The binder covers a face of the target built from several strands and the helices beside them, where exposed hydrophobic side chains lie among lysines and open backbone groups. The target is a DUF493 domain-containing protein from Bdellovibrionota, and the binder is an antibody Fv.

Target sequence: MNDKLKELLDNEYVWPAHYTFKFIVSSDRLGELVEILGNGVEVKESAKGNYVSVTLHAKMDSSDEVLELYKRAAVVKGVISL

Starting design: VH: QVQLQESGPGLVKPSETLSLTCTVSGGSIDGEYYEWGWIRQPPGKGLEWIGSIINSIFIEYNPSLKSRVTISVDTSKNQFSLKMNSMTAADTAVYYCARRYTGPFFPSGSLIKNGGFYWGQGTLVTVSS VL: QSALTQPPSVSGAPGQRVAISCTGSSANIGSDEGVHWYQQLPRTAPKLLIYGNSRRASGVPDRFSGSQSGTSASLVITGLQPEDEADYFCQSYDDSLDAHVFGTGTKVTVL

All structures and effects on binding here are computed, not measured, and rest on how a prediction model judges the interface. H: and L: mark the binder's heavy and light chains, each numbered sequentially, and unprefixed residues belong to the target. Each mutant is built on, and compared with, the baseline, the best design so far.

We begin with H:F58H, H:E60I and L:Y93L. In CDR-H2, H:Phe58 lies across Ile24, Lys44 to Ser46 and Tyr51 to Ser53, and H:Glu60 forms a salt bridge with Lys44, to which L:Tyr93 of CDR-L3 hydrogen-bonds. Predicted binding strength is far lower than the baseline's. The histidine reaches only Ile24, Ser46 and Ser53, and both polar links to Lys44 vanish, so lost packing and lost charge pairing may share the blame.

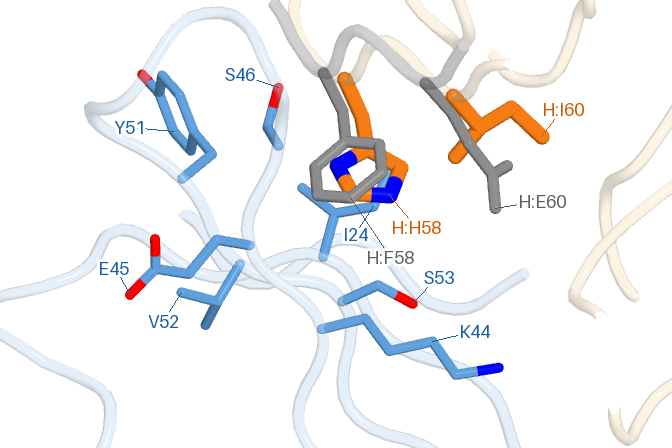
H:F58H and H:E60I near Ile24, Lys44 and Tyr51, with old side chains gray, new ones orange and target residues blue. The close-ups each come from a single predicted structure, whose polar contacts are dashed; some don't hold up in repeat predictions, and the text doesn't count them.

Next come H:I59F and H:Y61H in CDR-H2. H:Ile59 hydrogen-bonds through its backbone to Ser46 and Ala47 and rests against Ala47 and Lys48, while H:Tyr61 touches Ala47. Computed affinity improves, and both swaps enter the baseline. Those contacts persist, and H:Ile54 now reaches Leu82, but this does not clearly explain the gain.

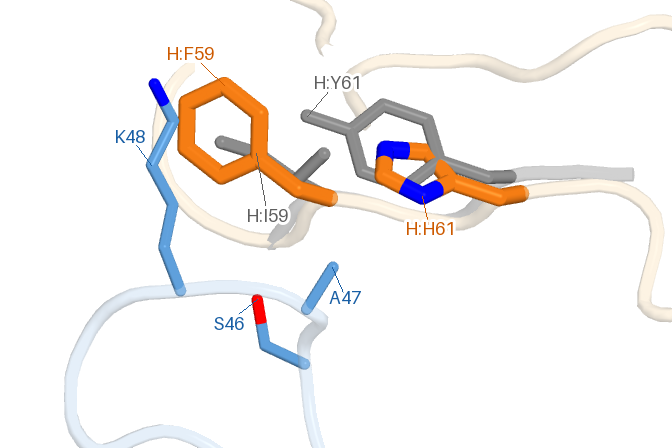
H:I59F and H:Y61H beside Ser46, Ala47 and Lys48.

Consider H:N55L, H:F58T and L:E33T. H:Asn55 of CDR-H2 touches Ile80, H:Phe58 covers its strand patch, and L:Glu33 of CDR-L1 pairs with Lys22. The modeled complex is greatly destabilized. No reliable pose emerges, so contacts cannot be read, though threonine is probably too small to replace the ring.

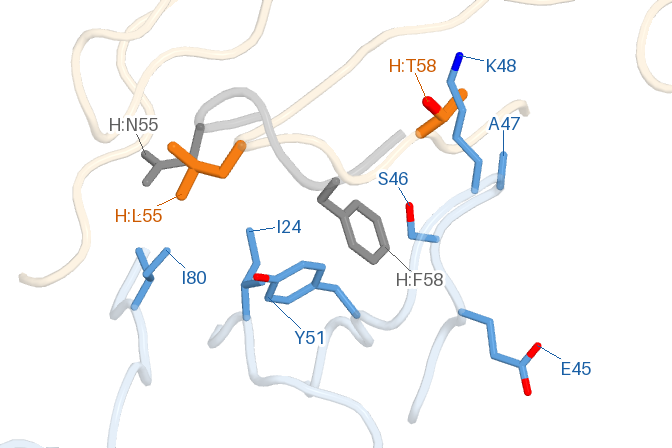
H:F58T and H:N55L, laid onto the baseline's pose, near Ile24, Tyr51 and Ile80.

Another mutant combines H:I54L, H:G103I and L:S31R. H:Ile54 of CDR-H2 sits against Ile24 and Leu82, H:Gly103 of CDR-H3 grazes Ser81 and Leu82, and the backbone of L:Ser31 in CDR-L1 hydrogen-bonds to Thr20. This binder is expected to bind much less strongly. Its placement is uncertain, and crowding by the larger residues is only a guess at the cause.

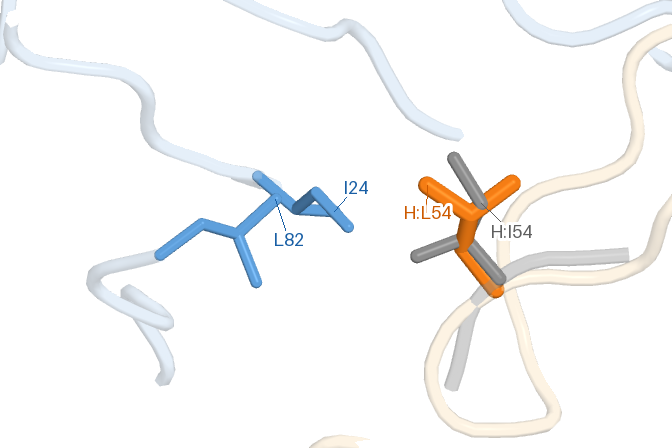
H:I54L beside Ile24 and Leu82.

Now take H:I57L, H:S108R and H:G109H. H:Ile57 of CDR-H2 contacts Ile24 and Tyr51, while in CDR-H3 H:Ser108 brushes helical Lys4 and H:Gly109 brushes Lys4 and Leu8. The swaps leave the predicted hold much looser. Leucine loses Ile24, arginine finds no lasting partner, and histidine only skims Leu8. A positive charge near Lys4 may also be unwelcome.

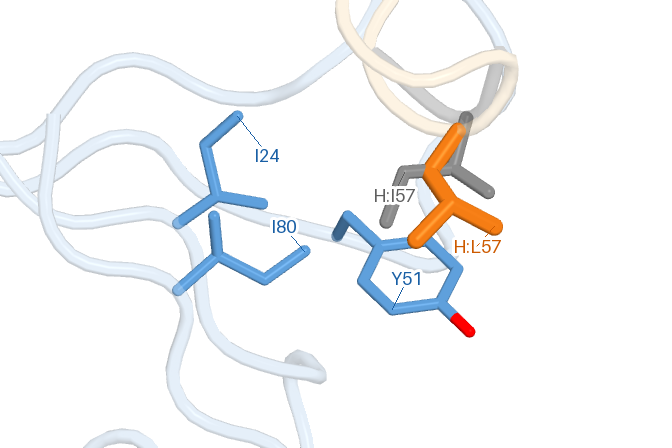
H:I57L near Ile24, Tyr51 and Ile80.

H:G103W and H:S110V alter CDR-H3, where H:Gly103 lies lightly on Ser81 and Leu82, and H:Ser110 on Leu8. With both in place, the binder is predicted to fall far short of the baseline. Valine still only grazes Leu8. Tryptophan presses on Ser81 and Leu82, but H:Pro104 loses both, suggesting that bulk here displaces the loop.

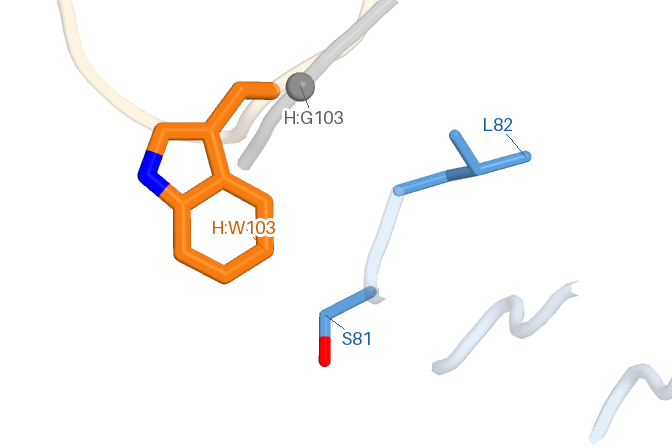
H:G103W beside Ser81 and Leu82.

The next swaps are H:F59Q, H:S110K and H:L111N. H:Phe59 rests on Ala47 and Lys48, H:Ser110 skims Leu8, and H:Leu111 of CDR-H3 lies against Leu9 and Glu12. Binding seems far weaker in the model. Glutamine keeps the backbone bonds but loses packing with Ala47, both CDR-H3 residues disengage, and L:Asp32 of CDR-L1 leaves Tyr13. Polar side chains probably suit the helix's leucines poorly.

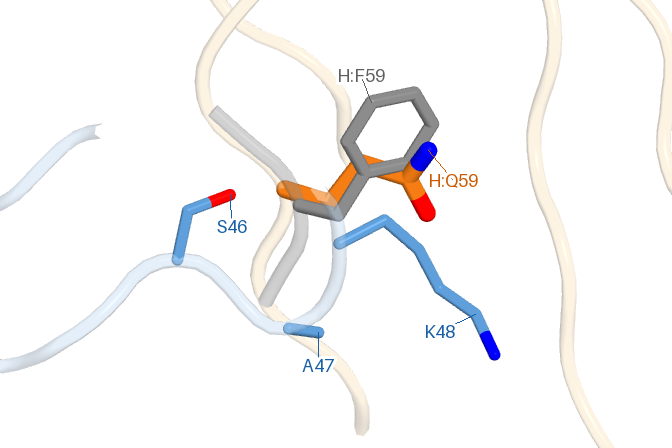
H:F59Q beside Ser46, Ala47 and Lys48.

Try H:F58W, L:E33D and L:D98N. H:Phe58 spans the strands, L:Glu33 pairs with Lys22, and L:Asp98 of CDR-L3 leans on Lys44. Predicted affinity is sharply reduced. Tryptophan keeps the ring's partners and asparagine hydrogen-bonds to Lys44, but the shorter aspartate misses Lys22. H:Phe59 also loses packing with Ala47, and L:Asp32 loses Tyr13, so the larger ring may shift the fit.

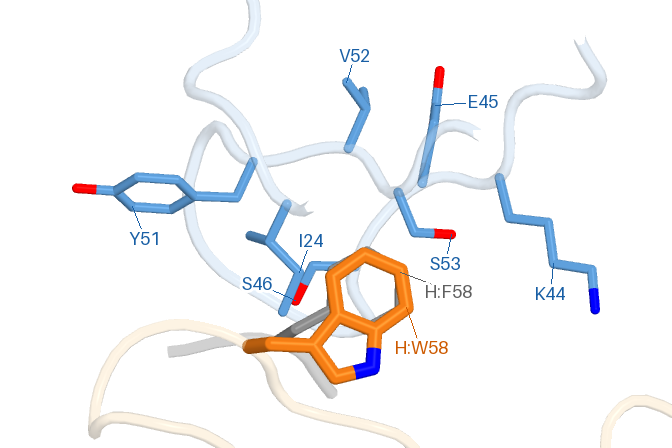
H:F58W among Ile24, Lys44, Tyr51 and Ser53.

Turn to H:F58Y, H:G109Y and H:K113T. H:Phe58 occupies the same patch, H:Gly109 grazes the helix, and H:Lys113 of CDR-H3 lies along Tyr19 and hydrogen-bonds to the Thr20 backbone. When modeled, the complex is destabilized. H:Tyr58 adds hydrogen bonds to Ser53 and the Lys44 backbone, and H:Tyr109 meets Lys4 and Leu5. However, threonine makes no lasting contact, and L:Asp32 also releases the Thr20 backbone, losses that plausibly outweigh the additions.

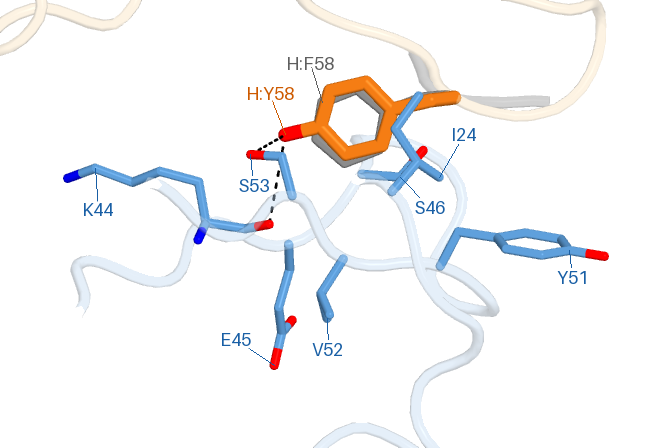
H:F58Y among Ile24, Lys44, Tyr51 and Ser53.

Now pair H:N55L with L:D32P. H:Asn55 touches Ile80, and L:Asp32 hydrogen-bonds to Tyr13 and the Thr20 backbone. The mutant is expected to bind far less strongly. There is no trustworthy pose to explain why. Proline could distort CDR-L1, but both mutants carrying H:N55L lack a reliable pose, so either swap is suspect.

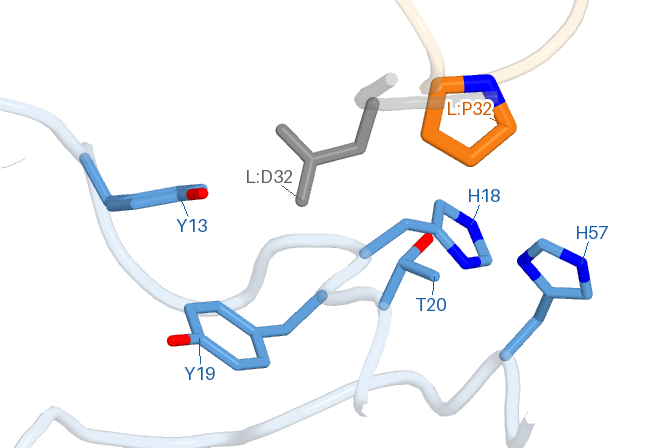
L:D32P near Tyr13, Tyr19 and Thr20.

Then come H:H61Y, H:T102V and H:K113R. H:His61 touches Ala47, H:Thr102 of CDR-H3 grazes Leu82, and H:Lys113 engages Tyr19 and Thr20. The predicted hold tightens, and this becomes the baseline, with H:Tyr61 restored. Tyrosine and valine keep their predecessors' contacts, while arginine keeps lysine's and adds a hydrogen bond to Tyr19. Its guanidinium group may help, though the swap is not isolated. The gain comes despite H:Ile54 losing Leu82 and L:Asp32 losing Tyr13.

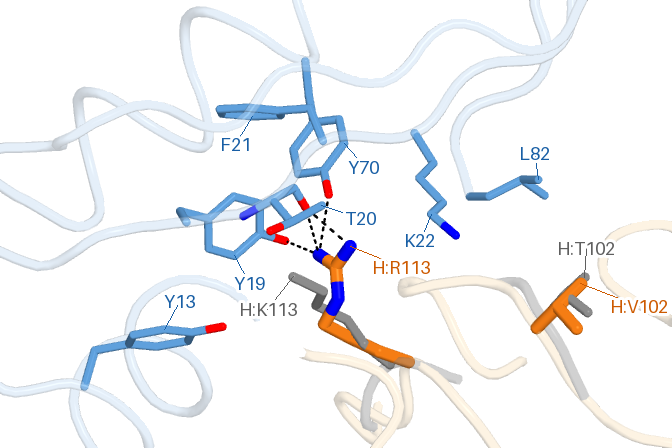
H:K113R and H:T102V near Tyr19, Thr20 and Leu82.

Consider H:I57V, H:Y101R and H:S110P. H:Ile57 contacts Ile24 and Tyr51, H:Tyr101 of CDR-H3 has no regular target partner, and H:Ser110 brushes Leu8. The binder is predicted to outperform the baseline, and all three swaps are kept. Valine retains only Tyr51, and neither arginine nor proline steadily touches the target. Nearby, H:Val102 settles on Leu82, H:Pro104 trades Ser81 for Leu5, and H:Phe105 gains Ser81, suggesting an indirect benefit through loop shape.

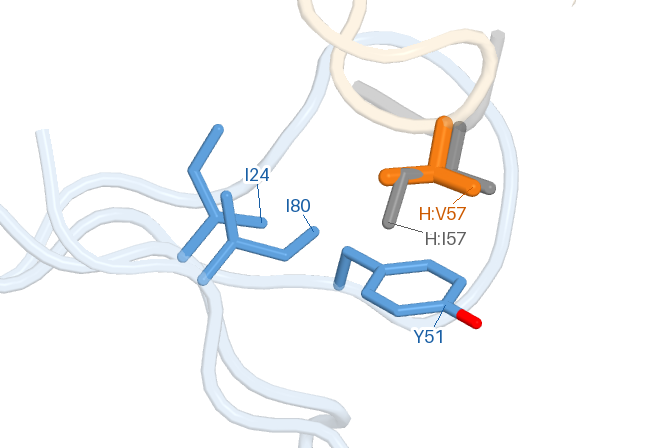
H:I57V near Ile24, Tyr51 and Ile80.

Next are H:Y33L, H:E60W and L:D98E. H:Tyr33 of CDR-H1 covers Ile80, H:Glu60 pairs with Lys44, and L:Asp98 touches that lysine. Computed binding strength is far lower. Leucine keeps Ile80, but tryptophan gives up Lys44 and merely grazes Ala47. Salt bridges gained from L:Glu98 to Lys44 and L:Glu33 to Lys22 do not compensate, which points to H:Glu60 as important.

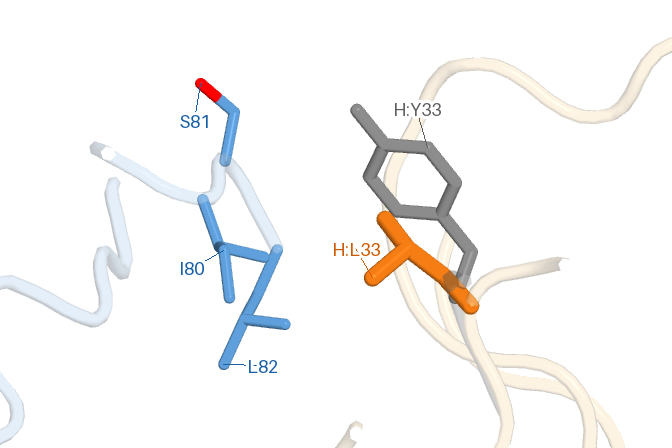
H:Y33L near Ile80, Ser81 and Leu82.

Take H:Y61L, L:R55E and L:D98V. H:Tyr61 touches Ala47, L:Arg55 of CDR-L2 forms a salt bridge with Glu12, and L:Asp98 rests on Lys44. Predicted affinity is reduced. Leucine and valine keep those partners, and L:Glu33 regains Lys22, but the Glu12 bridge breaks. Repulsion between L:Glu55 and Glu12 may contribute.

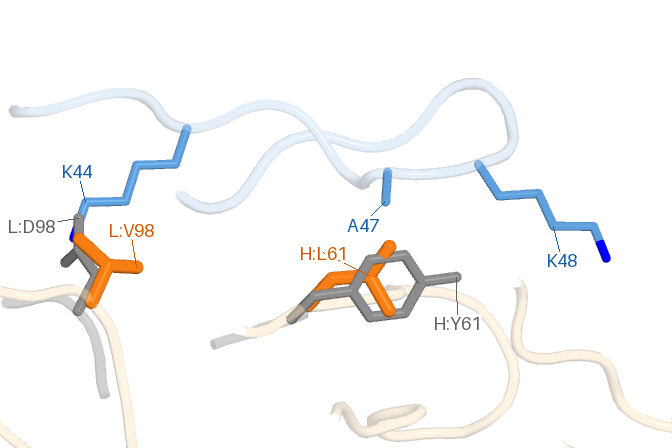
H:Y61L and L:D98V near Lys44, Ala47 and Lys48.

Another mutant carries H:F58Y, H:I112L and L:D32N. H:Phe58 covers the strands, H:Ile112 of CDR-H3 skims Leu8, and L:Asp32 hydrogen-bonds to Tyr13 and Thr20. Modeled stability is about the same, so the baseline stays. Tyrosine again bonds to Ser53 and the Lys44 backbone, and leucine meets Leu8, Leu9 and Glu12. Asparagine only rests on Thr20, however, and L:Arg55 loses its salt bridge, so gains and losses may cancel.

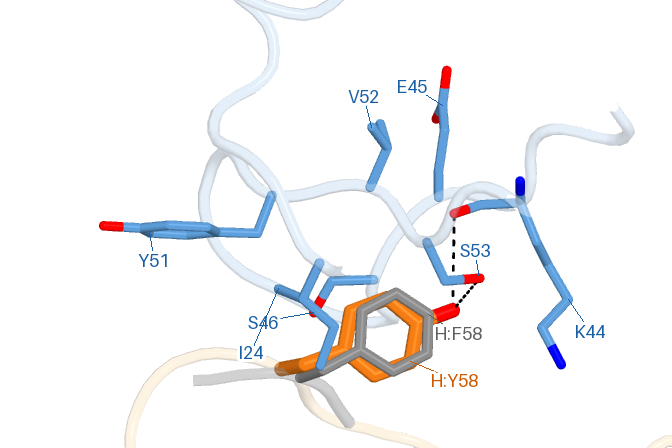
H:F58Y against Ile24, Lys44, Tyr51 and Ser53.

The best design overall carries H:I57V, H:I59F, H:Y101R, H:T102V, H:S110P and H:K113R. It has a confidently modeled interface and is predicted to bind far better than the start.

Final design: VH: QVQLQESGPGLVKPSETLSLTCTVSGGSIDGEYYEWGWIRQPPGKGLEWIGSIINSVFFEYNPSLKSRVTISVDTSKNQFSLKMNSMTAADTAVYYCARRRVGPFFPSGPLIRNGGFYWGQGTLVTVSS VL: QSALTQPPSVSGAPGQRVAISCTGSSANIGSDEGVHWYQQLPRTAPKLLIYGNSRRASGVPDRFSGSQSGTSASLVITGLQPEDEADYFCQSYDDSLDAHVFGTGTKVTVL

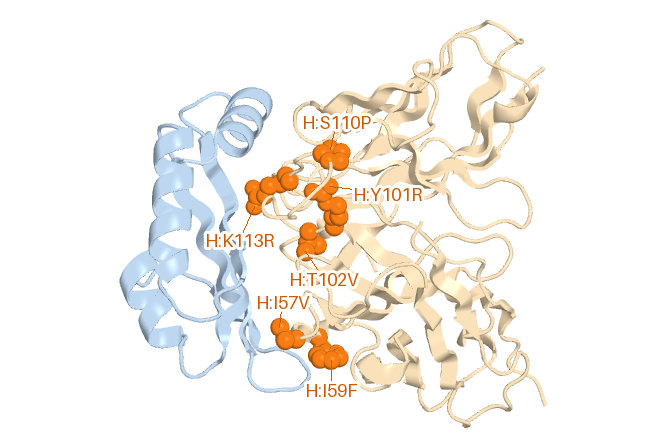
The whole final complex, with the target pale blue, the binder pale orange and side chains that differ from the start as orange spheres.

Because swaps always come in groups here, the lessons for single positions are inferences. On the strands, the predictions favor H:Phe58, with tyrosine apparently tolerated, alongside H:Phe59 bonding through its backbone to Ser46 and Ala47, and acidic H:Glu60 facing Lys44. Near Tyr19 and Thr20 they favor a long, positive hydrogen-bond donor such as H:Arg113. Over the helix leucines and Leu82 they favor nonpolar packing from H:Val102, H:Pro104, H:Phe105 and H:Leu111, perhaps shaped by H:Pro110. They disfavor combinations that shrink H:Phe58 or enlarge it to tryptophan, remove the H:Glu60 charge, add bulk at H:Gly103, put leucine at H:Asn55, make H:Leu111 polar or set an acid opposite Glu12.